Interviewer: The target is immunity protein 30 from Dysgonomonas macrotermitis, possibly only one domain of it. Its sequence: MTIEELINEYKQMTYVCSLIDYADMETVEQNNQAVNRMYEIIELIRNRKEKDEILEFSKLLDIEENRTDIWVAVQILEMLEVDNDTEEKALRIIKKDAETSTGMKYWLEDYSRKKDL
The working design at the outset is a 75-residue minibinder: MYFFQVLYNLDNAIDKVLSEMKEKGSDSEEVKKLIEELYDEVMDILEEGFTEEELKRMQEVMMEKYKEMMDIINR

In silico complex, binder last:
């Protein structure tokens, strides 16, 4: 698959996640499957080790629709080696979200402890 | 299931329960269904093999919101 196809599928997966209804187990299961695929996509990108593809994928940090920037920011920091500018942008998105999201706050605390930040 | 996914979804699921309790009352069928689904998700998380430290973070999310949930349920 091309990097463009992987990025388009990733965006489709964040859309699927956005449809979650916590009273409907089918949508919860669809969310689980979509998140699995998102991690598979980023693992494929990581294993190909193409800097241009990583930079192209990182442009998803600019897409707020379906909270795509949030998912990408977390997964980039977990899975990819990125330049300092990309890392700083991802952390800025996460820190802003952590001001209102308890889940993100605790994820960021755990991430920071592992990185001695 | 992944650590971030679980933290994020627990936080959002509990917020949905709180929102529906405020709108429809704590004894509504929609709230009961949401709480049942939340319980089932917690049981699935316990089976996933997360580390003790990861489970502690998930517990911290739940505990921070627990007091608000109990206040609504006891009304």
């Amino acid at each position: 698959m091309t990097i463009e196809e992987l990025i388009n599928e990733y965006k489709q997966m964040t859309y699927v996640c956005s449809l979650i209804d916590y009273a409907d187990m089918e949508t919860v299961e669809q969310n689980n499957q979509a998140v699995n695929r998102m991690y598979e996509i980023i693992e494929l990108i990581r294993n190909r080790k193409e800097k241009d593809e990583i930079l192209e994928f990182s442009k998803l940090l600019d897409i707020e629709e379906n909270r795509t920037d949030i998912w990408v920011a977390v997964q980039i920091l977990e899975m990819l080696e990125v330049d300092n500018d990309t890392e700083e942008k991802a952390l800025r998105i996460i820190k802003k979200d952590a001001e209102t999201s308890t889940g993100m706050k605790y994820w960021l605390e755990d991430y920071s402890r592992k990185k001695d930040l | 299931m992944y650590f971030f996914q679980v933290l994020y979804n627990l936080d959002n699921a509990i917020d949905k329960v709180l929102s529906e309790m405020k709108e429809k009352g704590s004894d509504s069928e929609e709230v009961k269904k949401l709480i049942e689904e939340l319980y089932d998700e917690v049981m699935d998380i316990l089976e996933e093999g997360f580390t003790e430290e990861e489970l502690k973070r998930m517990q911290e999310v739940m505990m921070e919101k627990y007091k608000e949930m109990m206040d609504i349920i006891n009304r």
What does the site look like?

Designer: It is mostly helical, with one loop around the target's Ile20 to Ala23. Aromatic residues stand out: Tyr22, Tyr39, Trp71, Tyr106 and Trp107. Charged ones such as Asp21, Glu29, Arg67 and Asp110 sit among them. The binder has three helices, and the first supplies many of the contacts. Both the complexes and the verdicts on binding here are computed from models, not measured. Mutations carry forward only when a candidate is predicted to beat the working design.

Interviewer: The first candidate combines F4A, E30A and L34M. What do those residues do beforehand?

Designer: Phe4, on helix 1, sits against the target's Trp71, Val74, Met104 and Trp107. Leu34, on helix 2, covers Tyr22 and Ala23, while Glu30 has no steady contact. Together the mutations are predicted to destabilize the complex badly, and the model gives no reliable placement for the new side chains. Alanine is much smaller than phenylalanine, so a poorly filled aromatic pocket may contribute, but the three changes can't be separated.

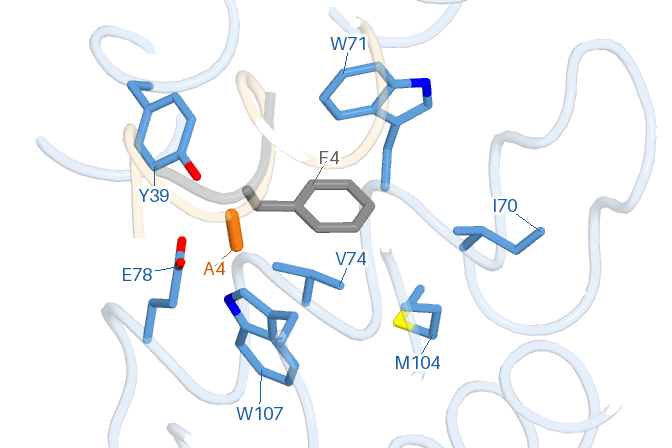
F4A beside the target's Trp71, Val74, Met104 and Trp107, with the old side chain gray, the new one orange and the target's residues blue. Throughout, dashed lines are the polar contacts of just the one model drawn; the text follows the consensus of the predictions, so the two can differ.

Interviewer: Next is Y2S alone, in the loop before helix 1.

Designer: Tyr2 rests against the target's Asn36 and Tyr39. Predicted binding is reduced, and the modelled pose is too uncertain to read new contacts from. Serine lacks the aromatic ring, so lost contact area is a plausible reason.

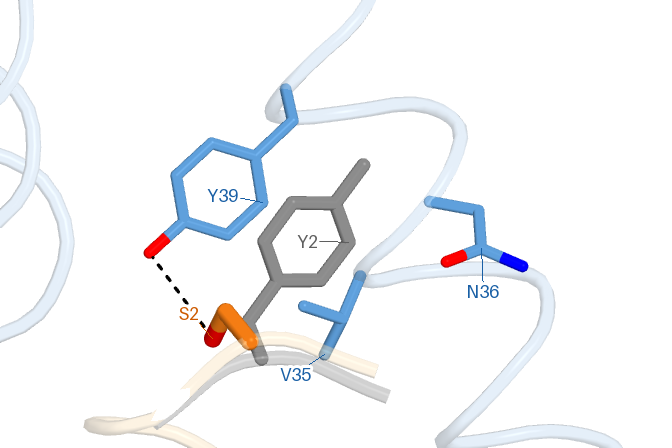
Y2S near the target's Val35, Asn36 and Tyr39.

Interviewer: Then L34F, E37Q and E53D, a mix from helices 2 and 3?

Designer: Leu34 covers Tyr22 and Ala23, and Glu37 touches Ala23 and Met25. Glu53 pairs with the target's Arg113 but also lies close to Asp110, a like charge. This candidate is expected to hurt binding severely. Without a trustworthy pose, the contacts can't say which mutation matters.

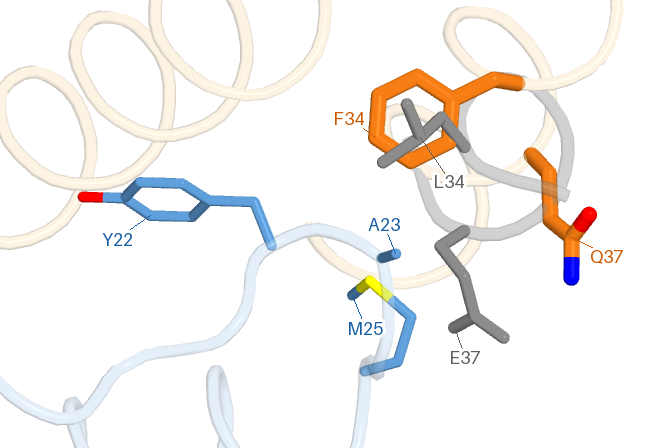
L34F and E37Q near the target's Tyr22, Ala23 and Met25.

Interviewer: What about K16E, a single charge reversal on helix 1?

Designer: Lys16 only grazes the target's Tyr22. Even so, the mutation is predicted to impair binding greatly. Again no dependable pose emerges. Such a slight contact doesn't explain so large a drop, though a new negative charge near the target's Asp21 could be repelled.

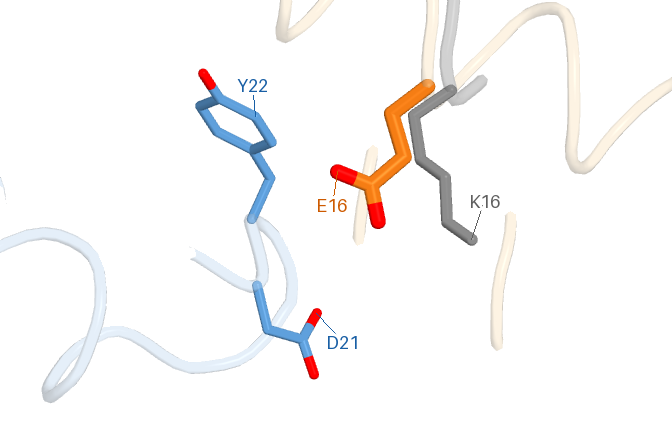
K16E near the target's Asp21 and Tyr22.

Interviewer: The following candidate brings Q5S, E30Q and E64D.

Designer: Gln5 hydrogen-bonds to the target's Asn31 and Asn32 and lies against Val35 and Trp71. Glu64 pairs with Lys105 and hydrogen-bonds to Tyr106; Glu30 is idle. Predicted binding is reduced. Ser5 keeps Val35 and Trp71 but loses both hydrogen bonds, Asp64 loses its contacts, and Gln30 merely brushes Ala23. The shorter polar side chains may not reach their old partners, but the blame is shared.

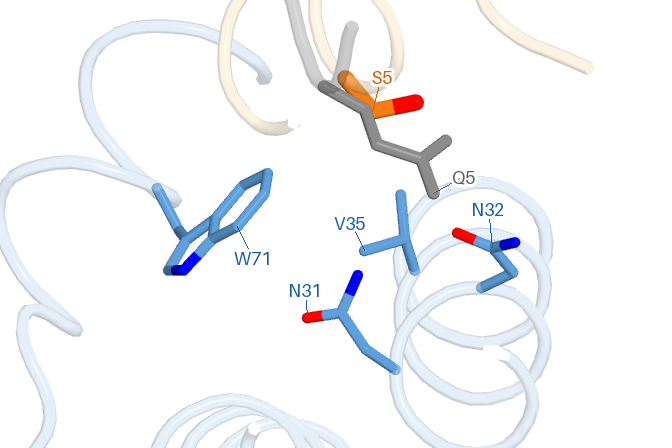
Q5S near the target's Asn31, Asn32, Val35 and Trp71.

Interviewer: Now S26V, Y39F and E47G. Do any of these touch the target?

Designer: None has a steady contact beforehand. The candidate is nevertheless predicted to destabilize the complex strongly, with no reliable pose. The contacts offer no explanation.

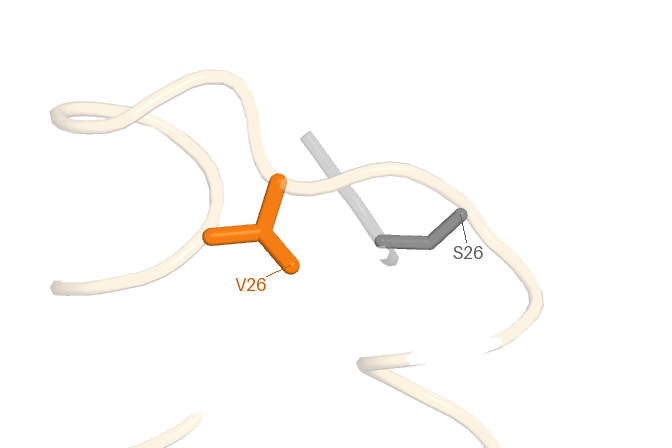
S26V, with no target residue close enough to be drawn.

Interviewer: And D11E with L34E and E37D?

Designer: Asp11 hydrogen-bonds to Ser101 and to the backbone of Thr102 and Gly103. Leu34 and Glu37 line the Ala23 region as before. The set is expected to hurt. Glu11 retains those hydrogen bonds, whereas positions 34 and 37 lose their target contacts. Swapping greasy leucine for charged glutamate beside Tyr22 and Ala23 is a likely contributor, though not an isolated one.

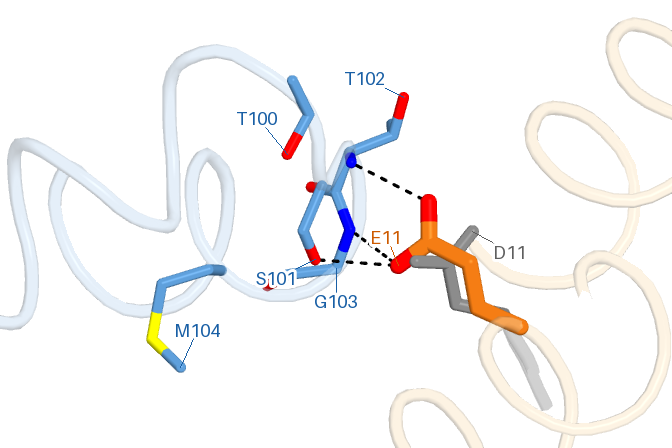
D11E near the target's Ser101, Thr102 and Gly103.

Interviewer: R57Q comes by itself, on helix 3.

Designer: Arg57 forms a salt bridge with the target's Asp110 and lies along Tyr106, despite having Arg113 nearby. Predicted binding is sharply reduced, and the new pose is unreliable. Glutamine carries no charge, so it can't replace that salt bridge, which probably matters here.

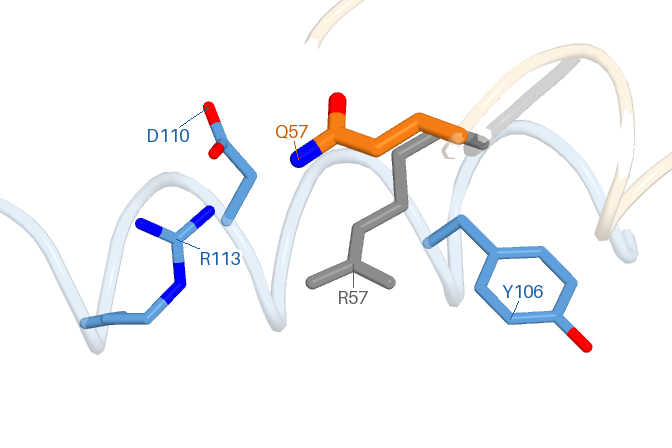
R57Q near the target's Tyr106, Asp110 and Arg113.

Interviewer: Position 4 returns with F4M, alongside L34I and E60M.

Designer: Phe4 still fills the space among Trp71, Val74, Met104 and Trp107. Leu34 covers Tyr22 and Ala23, and Glu60 lies against Tyr106. The trio is predicted to impair binding heavily, without a pose worth interpreting. Methionine is hydrophobic but not aromatic, which may count against it, yet the other two changes could be responsible.

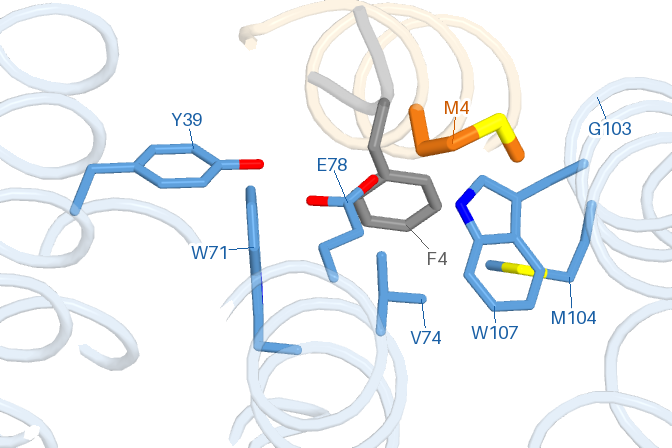
F4M near the target's Trp71, Val74, Met104 and Trp107.

Interviewer: What does A13R do on its own?

Designer: Ala13 makes a small contact with the target's Tyr22. The mutation is predicted to destabilize the complex. Arg13 actually gains contacts, touching Met25 as well and hydrogen-bonding to the backbone of Tyr22, but the binder's Tyr8 loses Arg67 and Trp71. Perhaps the bulky, charged side chain disturbs its neighbors.

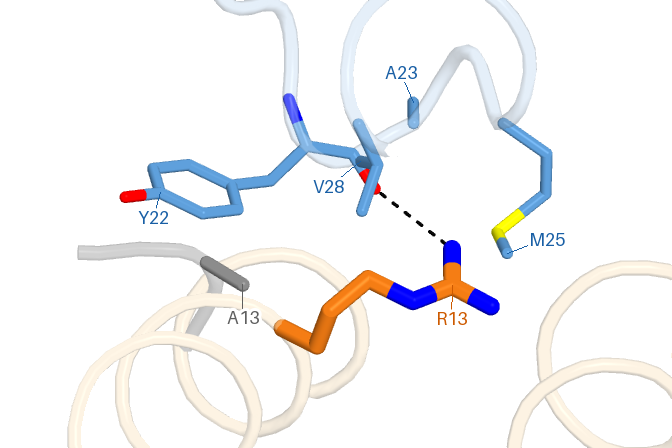
A13R near the target's Tyr22, Ala23 and Met25.

Interviewer: Another change at 13 follows: A13V, with K33R and E60Q.

Designer: Ala13 touches Tyr22, Lys33 hydrogen-bonds to the backbone of Ala23, and Glu60 lies against Tyr106. Predicted binding is improved, so all three mutations enter the working design. Val13 stays on Tyr22 and Gln60 on Tyr106, while Arg33 has only a faint contact with Ala23. Valine's modest extra hydrophobic bulk may suit Tyr22, but the gain belongs to the group.

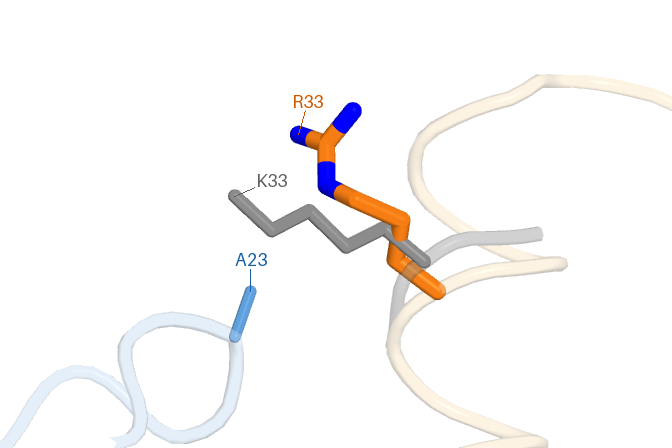
K33R near the target's Ala23.

Interviewer: With those in place, Y66H changes helix 3.

Designer: Tyr66 has no steady target contact. This single mutation is predicted to stabilize the complex, and it is carried forward. The whole pose shifts: His66 now lies against Tyr22 and Ala23, and the binder's Phe4 also reaches Ile70. A smaller aromatic ring may fit better there, although the shift makes a purely local explanation uncertain.

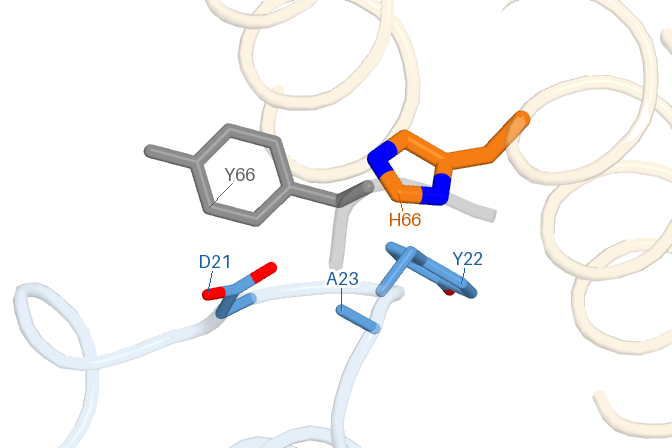
Y66H near the target's Asp21, Tyr22 and Ala23, with the old binder laid onto the new pose.

Interviewer: Then Q5I, N9L and K56S. What is at stake in the shifted pose?

Designer: Gln5 hydrogen-bonds to Asn32 and touches Val35. Asn9 hydrogen-bonds to Tyr22 and Asn31, and Lys56 pairs with the target's Glu29. The combination is expected to hurt a great deal. Ile5 adds contact with the target's Tyr39 and Leu9 stays against Tyr22, but the polar links from all three positions vanish. Greasy replacements can't restore them, a probable part of the loss.

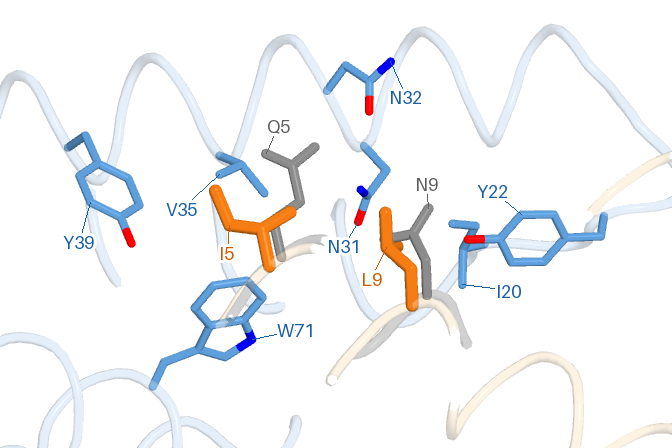
Q5I and N9L near the target's Tyr22, Asn31, Asn32 and Val35.

Interviewer: And Y2D, D11G and K56E?

Designer: Tyr2 is now only at the edge of Asn36. Asp11 hydrogen-bonds to Ser101 and the backbone of Gly103, and Lys56 pairs with Glu29. Predicted binding falls steeply. Gly11 loses the hydrogen bonds, Asp2 just reaches the target's Tyr39, and Glu56 has no steady contact. Removing Asp11's polar group and reversing charge opposite Glu29 both look unfavorable, but their shares are unknown.

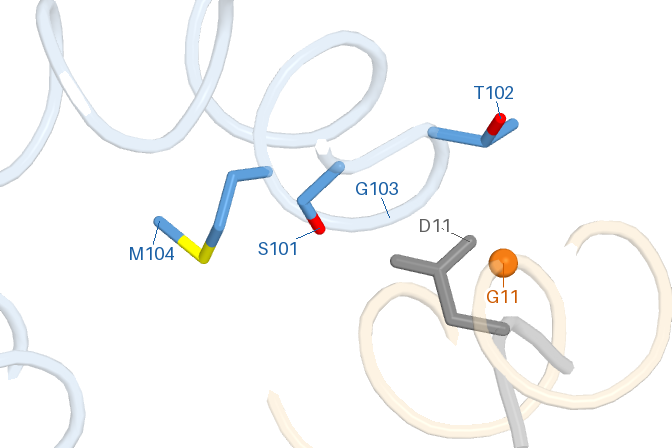
D11G near the target's Ser101, Thr102 and Gly103.

Interviewer: F3H and F4H arrive together, with K56T.

Designer: Phe3 covers Tyr106, Trp107 and Asp110. Phe4 reaches Ile70, Trp71, Val74, Met104 and Trp107, and Lys56 holds Glu29. The candidate is predicted to impair binding severely. His3 and Thr56 lose steady contact, and His4 gives up Ile70 and Trp107. Histidine is more polar than phenylalanine, so it may suit this greasy surface less well.

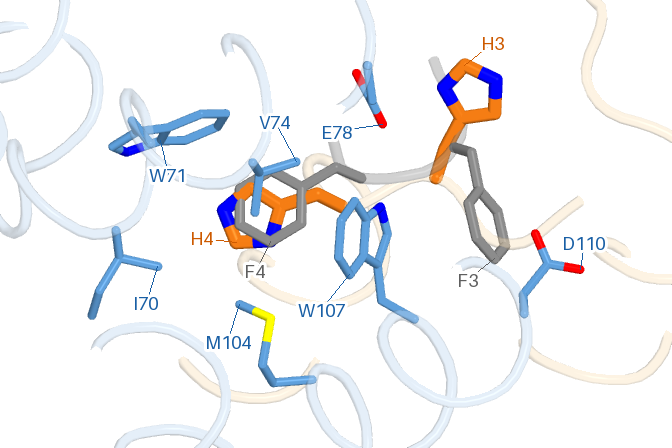
F3H and F4H near the target's Trp71, Met104, Trp107 and Asp110.

Interviewer: Does F4Y, tried with V13T and K16I, look gentler?

Designer: Phe4 holds the same pocket, Val13 touches Tyr22, and Lys16 now hydrogen-bonds to the backbone of Ile20. The complex is predicted to be far less stable. Tyr4 keeps everything but Trp107, Thr13 scarcely meets Tyr22, and Ile16 makes no steady contact. Isoleucine can't replace lysine's polar contact, one possible cause among three.

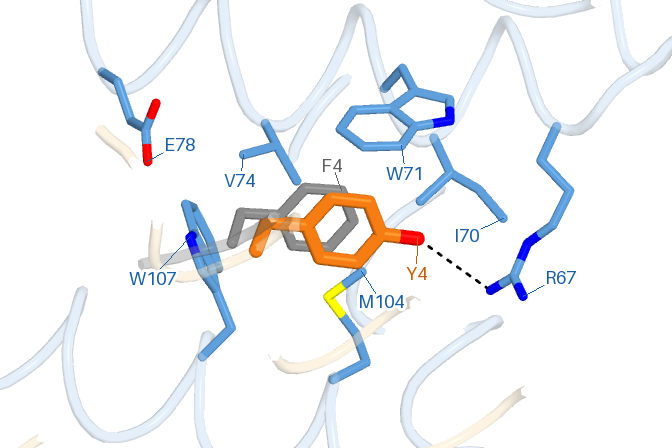
F4Y near the target's Ile70, Trp71, Val74, Met104 and Trp107.

Interviewer: Next, Q5R, Y39V and M63Y, one on each helix.

Designer: Gln5 hydrogen-bonds to Asn32 and touches Val35. The binder's Tyr39 lies against Thr102, and Met63 against Tyr22 and Met25. The trio is expected to help, and all of it joins the working design. Arg5 keeps Val35 and hydrogen-bonds to Asn36 and the backbone of Asn32. Val39 and Tyr63 preserve their predecessors' contacts, while the binder's Tyr2 gains the target's Tyr39, Glu78 and Met79. Arginine's longer polar reach may help, but no single mutation can claim the improvement.

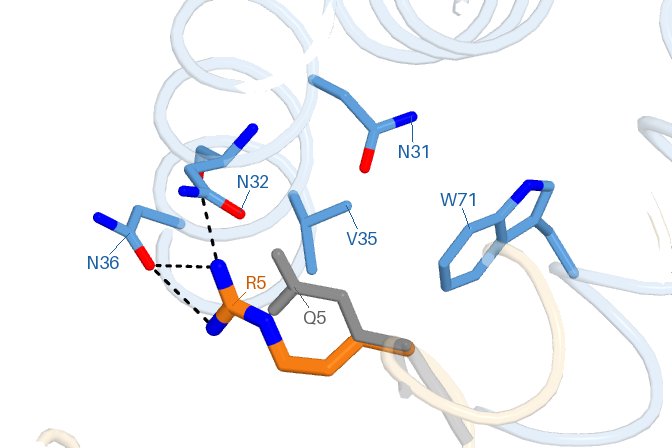
Q5R near the target's Asn32, Val35 and Asn36.

Interviewer: Y2F, M43F and Q59P build on that.

Designer: Tyr2 has its new trio of contacts, Met43 touches Tyr106, and Gln59 meets Tyr22 and Val28 while hydrogen-bonding to Asn32. Predicted binding is greatly reduced. Phe2 keeps Tyr2's contacts and Phe43 adds Thr102, but Pro59 retains only Val28. Proline tends to disrupt helices, so it is a reasonable suspect, not a proven one.

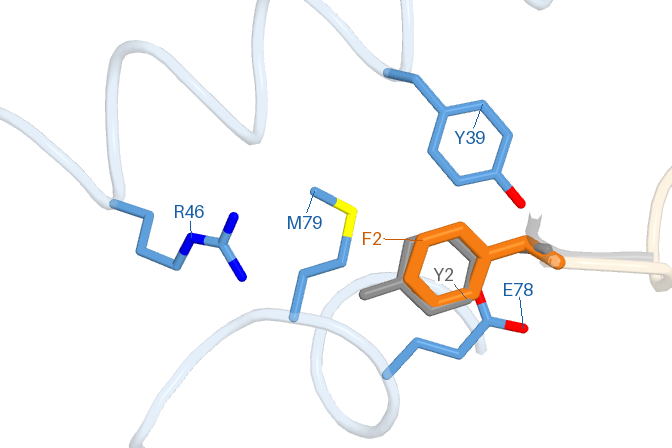
Y2F near the target's Tyr39, Glu78 and Met79.

Interviewer: The last candidate has N9D, N12M and H66K.

Designer: Asn9 hydrogen-bonds to Tyr22 and Asn31, Asn12 touches Ile20, and His66 covers Tyr22 and Ala23. Together they are predicted to destabilize the complex strongly, and no dependable pose shows why. Added charges at 9 and 66 may suit the Tyr22 area poorly.

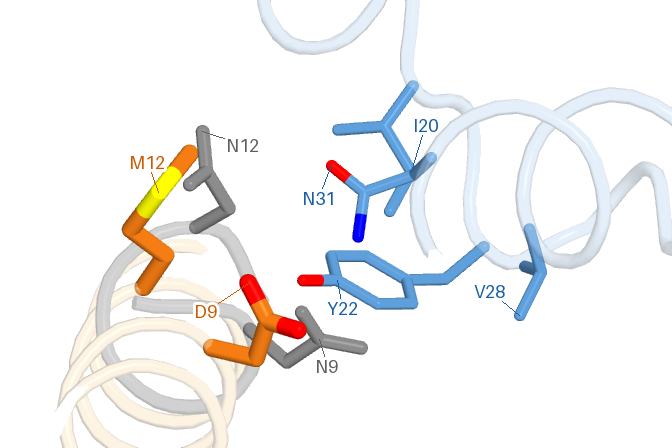
N9D and N12M near the target's Ile20, Tyr22 and Asn31.

Interviewer: So which design finishes on top?

Designer: The one carrying Q5R, A13V, K33R, Y39V, E60Q, M63Y and Y66H. Its predicted binding is much better than the starting design's, and its modelled interface is confident. The final sequence: MYFFRVLYNLDNVIDKVLSEMKEKGSDSEEVKRLIEELVDEVMDILEEGFTEEELKRMQQVMYEKHKEMMDIINR

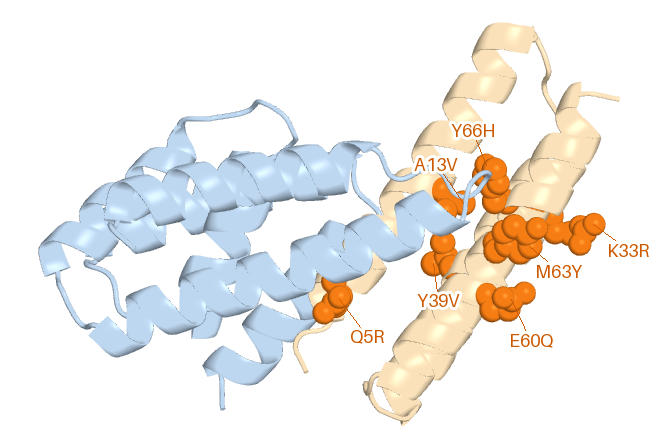
The whole final complex, with the target pale blue, the binder pale orange and the side chains changed from the start as orange spheres.

Interviewer: What does this target want from a binder?

Designer: The predictions favor large aromatics at 3 and 4, against Trp107 and its greasy neighbors. Every replacement tried at 4 lost, from alanine to tyrosine, though always in company. Tyrosine suits position 2: serine alone did worse there.

Around Tyr22, they favor a small hydrophobic residue at 13, asparagine at 9 and histidine at 66. Arginine at 13 lost by itself, and the histidine gain was isolated. At 5, a long polar side chain facing Asn32 and Asn36 looks best, though arginine's success was shared.

Charge needs matching. Lysine at 16 can pair with Asp21, and lysine at 56 with Glu29. Glutamate at 16 lost alone, while the losses at 56 came in groups. Aspartate at 11 suits Ser101 and the backbone of Gly103. Arg57 also seems worth keeping, since R57Q alone was costly, even though the final interface shows no steady contact for it.

The things to avoid are acids facing Asp21 or Glu29, polar swaps in the aromatic pocket, and, more tentatively, proline within helix 3. These remain predictions; whether any of the designs binds is unknown.